The surface this binder covers on cellulose synthase from Rhodospirillales is a patch of hydrophobic strand and helix residues, bordered by loops that carry several charged side chains. The binder, an 80-residue minibinder, meets it with its first and third helices. All structures and outcomes here are computed, and no affinity has been measured.

Target sequence: MGWSETGGTKPNGSGGGRSGTWRAFLRGLALELDAQAGPERAAAVLRGTGLRMATLLGLPPVDSLESLEYEMNAVLDEIGWGSVALHLSEAERCVLLMHAGLPPVGSAGAPPGAWLAPVLEGLYEGWMGQQPGADASFQARVRGQEDGALVIRYGR

Starting binder: MSAIEKLLELYYKFKALEKLSEDEDSDELDEEIERLYDEKYRIVAENSDDEDSDFGRIVQMLFTIVMRAFIRRLRRRRRR

Predicted structure:
């Protein structure tokens, strides 16, 4: 057995301090993408990032829209990215994803989490696209906000 | 009633029966689930234009999700 010191650092609360460090890095990355590539291409890169996150944070098999929502929420809670409600909307003829509680990632003067919208588009598009019977041409796109939640439409 | 409305009605019926089959096994329940599956196939075969609509495809995706759970349960019972 090698020579070692076991002086551990106690966890500090929920670990939120480490997420604060990551938030500054992620915000800086998003801003730099916008500055270098412009807003449309930056959004495309961030959406692609979300698609990759859906693979990295893959969901177990589900057997209903309700269990899909449950599994998505389990992952979102684990990473601190809020929550989602899924609705089969007959009126809008699509699946709606209502996402609430985005983490505040930003400086003063900008809405917290504004850059996360395209990442969520990619994440939900990826997760929905992994489901059996999914149509590869369908996309997840934010269509607005309601009651503080992003309204994301899954369809074409 | 449009084909999409028929498919949506079948989706809700199938979802309800699938939940019942989680709590109990019965040949009558299995037969009803299989009947709804056959009806879904017939509606899709008879109404291909509605099948290609965006909403029709969404409903069929949800159908596939729920059907997958039933097929897994049915296969486990047949092996036993």
């Amino acid at each position: 057995m090698g020579w070692s010191e076991t002086g551990g650092t106690k966890p500090n609360g929920s670990g939120g301090g480490r997420s604060g460090t990551w938030r500054a890095f992620l915000r800086g990355l998003a801003l730099e993408l916008d500055a270098q590539a412009g807003p449309e291409r930056a959004a495309a890169v961030l959406r692609g990032t979300g698609l990759r996150m859906a693979t990295l944070l893959g969901l177990p098999p589900v057997d209903s829209l309700e269990s899909l929502e449950y599994e998505m929420n389990a992952v979102l809670d684990e990473i601190g990215w809020g929550s989602v409600a899924l609705h089969l909307s007959e009126a809008e003829r699509c699946v709606l994803l209502m996402h609430a509680g985005l983490p505040p990632v930003g400086s003063a003067g900008a809405p917290p989490g504004a850059w996360l919208a395209p990442v969520l588009e990619g994440l939900y598009e990826g997760w929905m696209g992994q489901q059996p019977g999914a149509d590869a041409s369908f996309q997840a796109r934010v269509r607005g906000q309601e009651d503080g939640a992003l309204v994301i439409r899954y369809g074409r | 009633m449009s084909a999409i409305e028929k498919l949506l009605e079948l989706y809700y019926k199938f979802k309800a029966l699938e939940k019942l089959s989680e709590d109990e096994d019965s040949d009558e329940l299995d037969e009803e689930i299989e009947r709804l599956y056959d009806e879904k196939y017939r509606i899709v075969a008879e109404n291909s234009d509605d099948e290609d609509s965006d909403f029709g495809r969404i409903v069929q995706m949800l159908f596939t999700i729920v059907m997958r759970a039933f097929i897994r349960r049915l296969r486990r019972r047949r092996r036993r």

## Positions 55 and 65

What do F55H and I65R do to the starting design? The variant ranks far worse, with no reliable pose. In helix 3, F55 lies against the target's L88, E90 and R93, while I65 fits between its V62–S64 and Q131–P132 loops. Both changes put polar groups into packed sites, so either could be responsible.

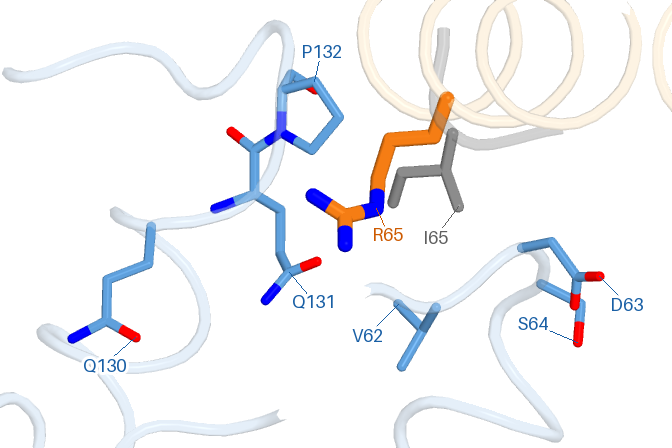
I65R laid onto the earlier pose near the target's V62–S64 and Q130–P132, with the old side chain gray, the new one orange and target residues blue. Dashes in these pictures mark polar contacts in a single prediction; the discussion ignores those that don't recur across predictions.

## Positions 12 and 54

How does Y12R fare together with D54T? The modelled interface deteriorates sharply, and the binder's placement becomes uncertain. Originally Y12 hydrogen-bonds to the target's E90, and D54 forms a salt bridge with its R156. Neutral threonine cannot keep that charge pairing, which may contribute.

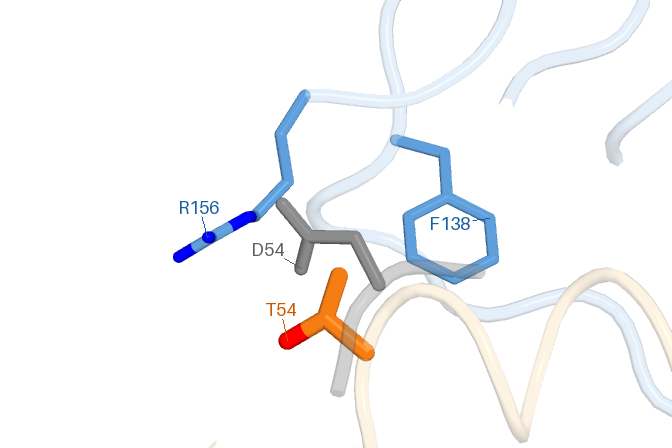
D54T beside the target's F138 and R156.

## Positions 57 and 65

What follows from R57S and I65A? Predicted binding is much weaker, and no dependable pose emerges. R57 pairs with the target's D135 and rests on its F138. Serine lacks both the charge and the reach, while alanine probably leaves a gap where I65 sat.

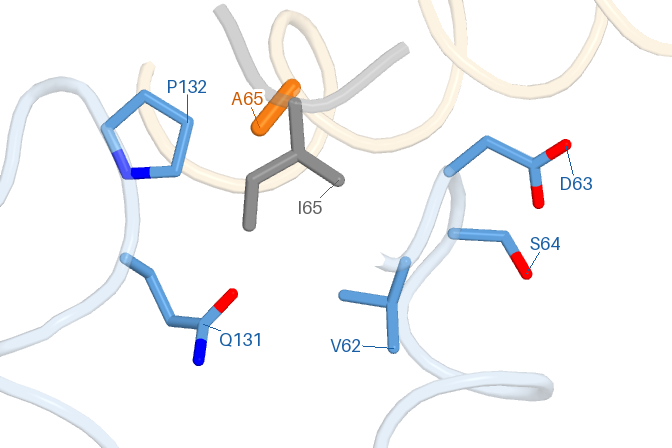
I65A laid onto the earlier pose, with the target's V62–S64, Q131 and P132.

## Positions 4 and 61

Where do I4V and M61F take the design? The modelled interface improves, and this variant becomes the running best. M61 touched the target's G133, A134 and Y154; F61 keeps these and also reaches M128, Q131 and F138. The ring plausibly fills this largely hydrophobic site more fully. I4 only grazed the target's R93 and V4 makes no lasting contact, so F61 is the likelier cause, though it is not tested alone.

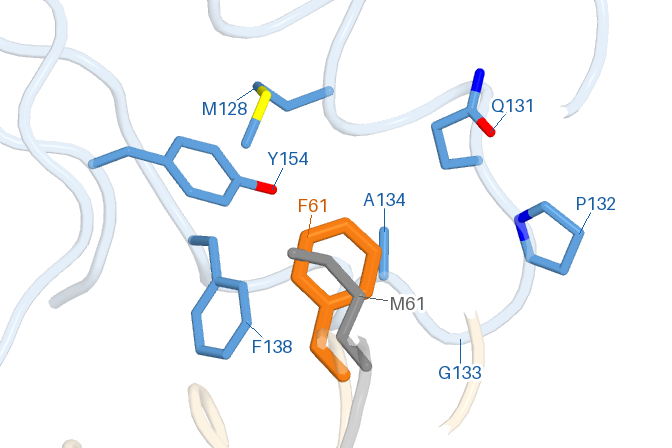
M61F among the target's M128, Q131–A134, F138 and Y154.

## Positions 57 and 62

What is the effect of R57D with L62K? The pair is predicted to destabilize the complex greatly, leaving no trustworthy pose. Aspartate puts a negative charge where R57 paired with the target's D135. Lysine brings a charge to where the binder's L62 nestled among the target's L65, L88 and V95. Either mismatch could be costly.

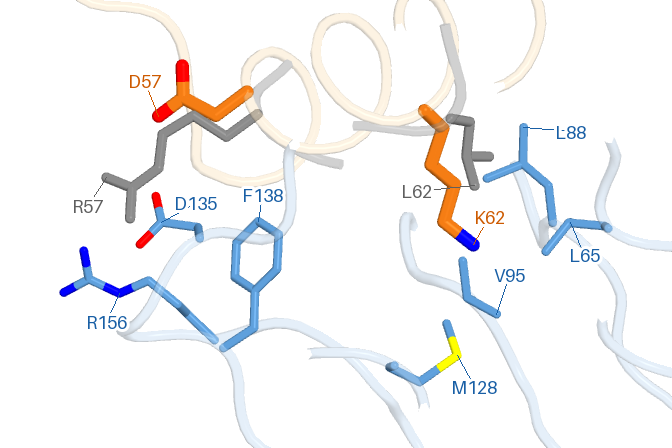
R57D and L62K laid onto the earlier pose, near the target's L65, L88, V95, D135 and F138.

## Positions 51 and 65

How do E51W and I65N compare with the running best? They rank much worse, and the pose is unresolved. E51 had no regular contact with the target, whereas I65 sat against its V62–S64 and Q131. That casts suspicion on the polar asparagine, without clearing the tryptophan.

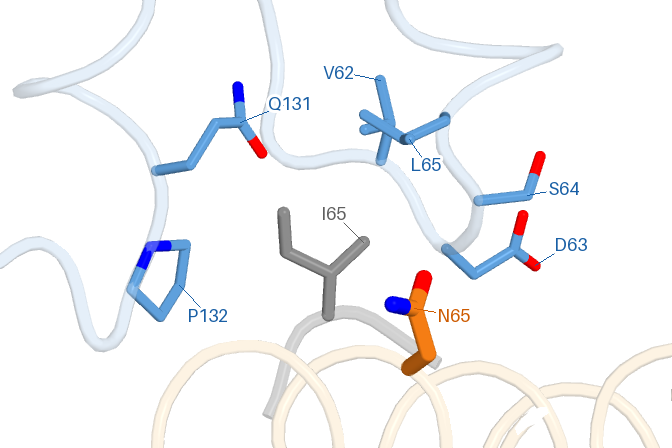
I65N laid onto the earlier pose, with the target's V62–L65, Q131 and P132.

## Positions 58 and 65

What about I58A combined with I65D? Predicted binding is far weaker, again without a settled pose. Alanine probably gives up much of I58's packing against the target's F138, Y154 and G155, and D65 would bring a negative charge close to the target's D63.

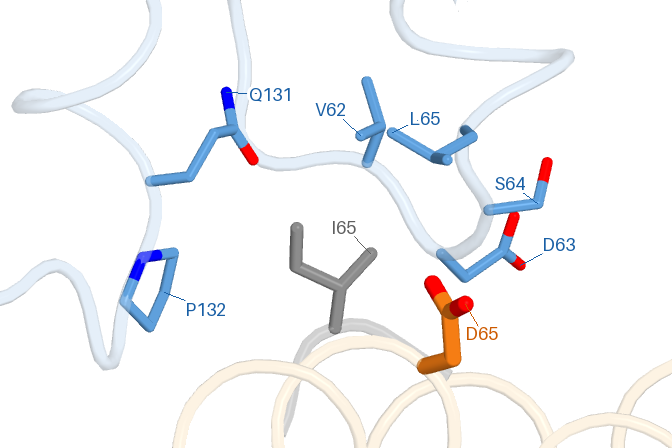
I65D laid onto the earlier pose, beside the target's V62–L65, Q131 and P132.

## Positions 41 and 66

What comes of Y41E and V66I? The variant ranks better, and both changes carry forward. Position 41, in helix 2, has no stable target contact either way, and position 66 only brushes the target's D63 before and after. The binder's R68 now leans on D63, but the contacts offer no clear explanation.

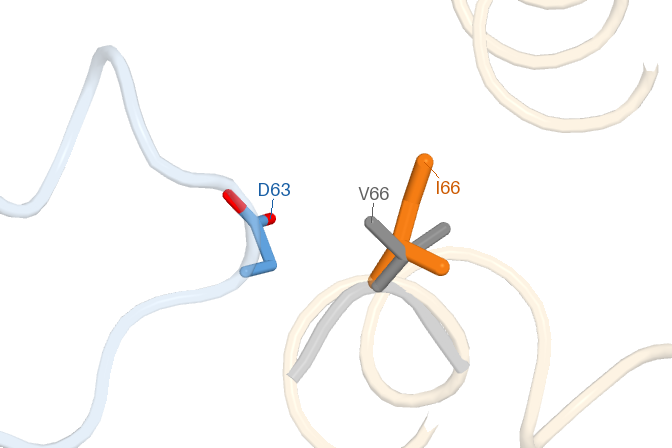
V66I and the target's D63.

## Position 68

What does the charge reversal R68E do? It is predicted to stabilize the complex and joins the running best. R68 lay against the target's P61 and D63 and hydrogen-bonded to its V62 backbone. E68 instead rests on the target's P132, which F61 now also touches. The binder may sit better against that loop, even though its E22 ends up near the like-charged D63.

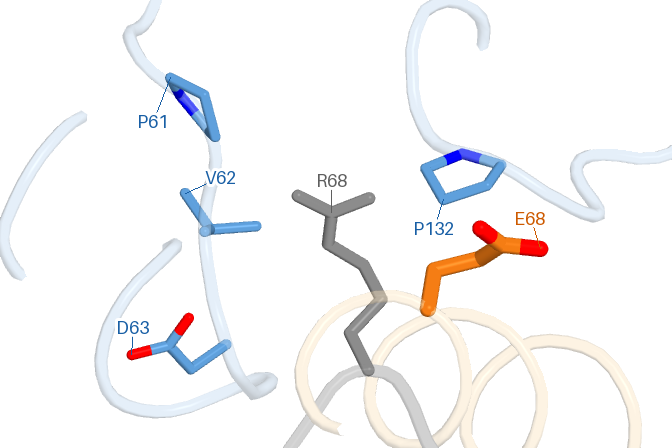
R68E with the target's P61–D63 and P132.

## Positions 22 and 24

How does the design respond to E22R and E24I? Predicted binding is stronger, and both are kept. In helix 1, R22 replaces a likely repulsion from the target's D63 with a salt bridge, packing and a hydrogen bond to that residue's backbone. This probably outweighs the loss of Y12's hydrogen bond to the target's E90. Loop position 24 makes no consistent target contact, though an effect of I24 cannot be excluded.

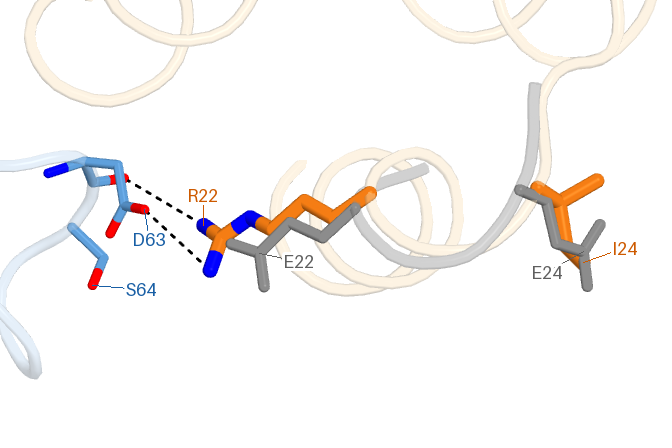
E22R and E24I, shown with the target's D63 and S64.

## Positions 58 and 62

What happens when I58L and L62I exchange two isomeric side chains? The modelled interface deteriorates markedly. L58 keeps the target's F138 and Y154 and adds C94 and V95, while I62 keeps its L65 but loses L88. Hydrophobicity barely changes, so where each side chain branches seems to matter.

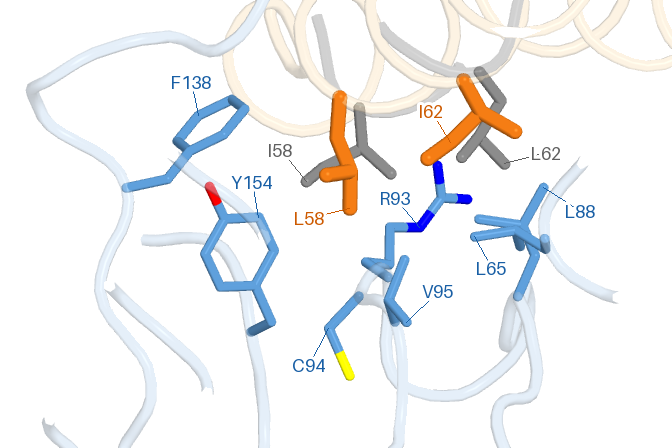
I58L and L62I against the target's L65, L88, C94, V95, F138 and Y154.

## Positions 5 and 65

How does E5Q perform alongside I65W? The variant ranks far worse and has no credible pose. E5 made no sustained target contact, while I65 touched the target's S64 and Q131. Tryptophan may be too bulky for the space between those loops.

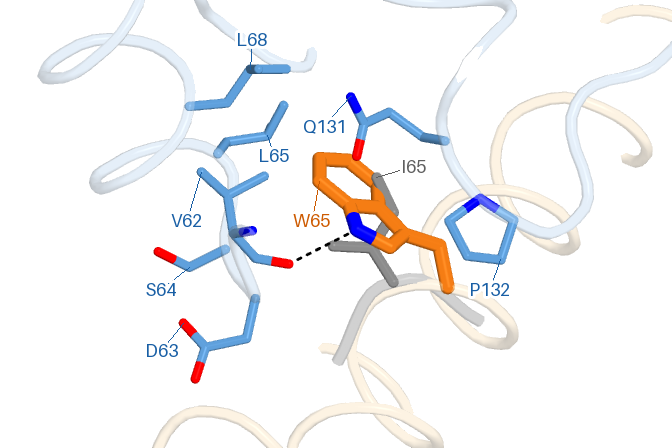
I65W near the target's V62–L65, L68, Q131 and P132.

## Positions 12 and 58

What results from Y12W and I58W? They are predicted to destabilize the complex severely, and the pose is left in doubt. By now Y12 only skims the target's L88 and E90, but I58 sits against its F138 and Y154. Crowding at 58 is the more plausible cause.

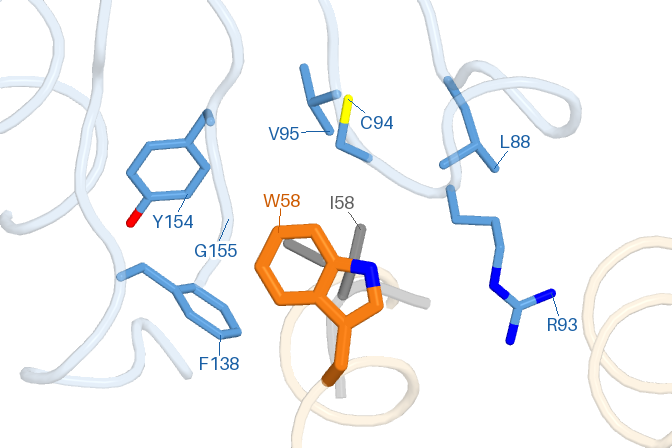
I58W laid onto the earlier pose, among the target's L88, R93–V95, F138 and Y154.

## Position 65

And what does I65W do by itself? Predicted binding is much weaker. W65 keeps the target's S64 and Q131, adds V62, D63, L65, L68 and P132, and hydrogen-bonds to the P132 backbone. Yet R22 loses its packing and backbone hydrogen bond with the target's D63, and I58 loses Y154. The large ring seems to gain contacts at the expense of the fit elsewhere.

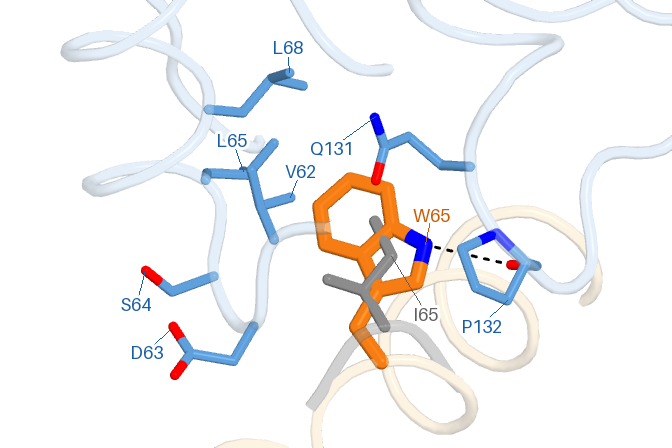
I65W with the target's V62–L65, L68, Q131 and P132.

## Positions 52 and 69

What do D52E and A69V bring? The modelled interface deteriorates substantially. E52 does not retain D52's salt bridge to the target's R93. V69 touches the target's D63 as alanine did, but R22 loses its hold on that residue, perhaps because valine takes more room. Y12 regains its hydrogen bond to the target's E90, apparently without making up the difference.

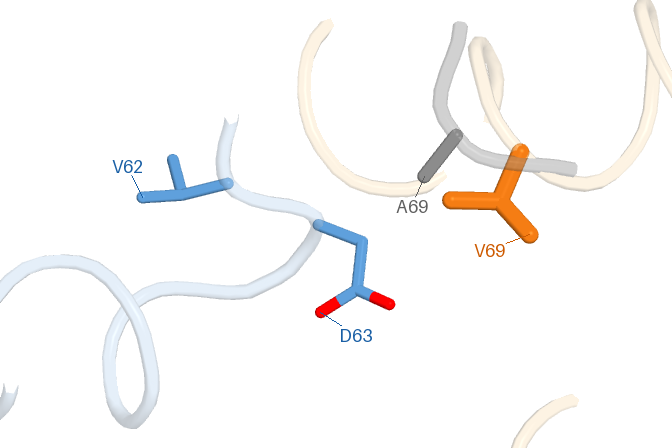
A69V next to the target's V62 and D63.

## Positions 51 and 69

How do E51Q and A69P turn out? This variant ranks far worse. Position 51 has no lasting target contact in either form. P69 still touches the target's D63, but R22 again lets go of it while Y12 returns to the target's E90. Proline cannot donate a backbone hydrogen bond and may distort helix 3, shifting how the binder sits.

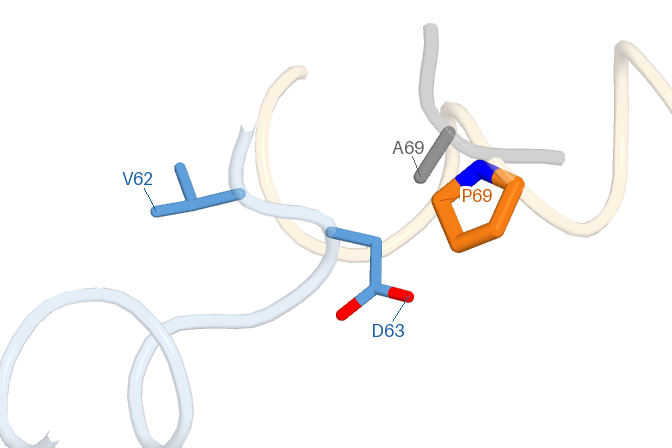
A69P beside the target's V62 and D63.

## What this target favors

The best design overall carries I4V, E22R, E24I, Y41E, M61F, V66I and R68E. It ranks far better than the start, and its interface is predicted with confidence.

Final binder: MSAVEKLLELYYKFKALEKLSRDIDSDELDEEIERLYDEKERIVAENSDDEDSDFGRIVQFLFTIIMEAFIRRLRRRRRR

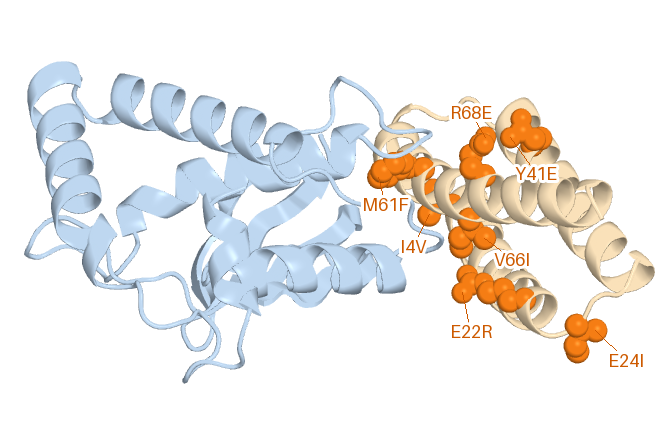
The final complex, with the target pale blue, the binder pale orange and side chains that differ from the start as orange spheres.

The predictions favor a closely fitted hydrophobic face on helix 3: F55 against the target's L88 and C94, I58 against F138 and Y154, aromatic F61 by M128 and Y154, L62 against L65 and L88, and I65 between the loops. Around it they favor complementary charges, with the binder's K15, R22, D52, D54 and R57 meeting the target's E66, D63, R93, R156 and D135, respectively. Glutamate is preferred to arginine at binder position 68, and small alanine appears to suit 69.

The predictions argue against polar or charged groups in the hydrophobic face, altered size or branching at 58, 62 and 65, and changes that pull R22 from the target's D63. Most of this rests on paired changes, so it is firmest for the two tested alone: the gain from R68E and the large cost of I65W.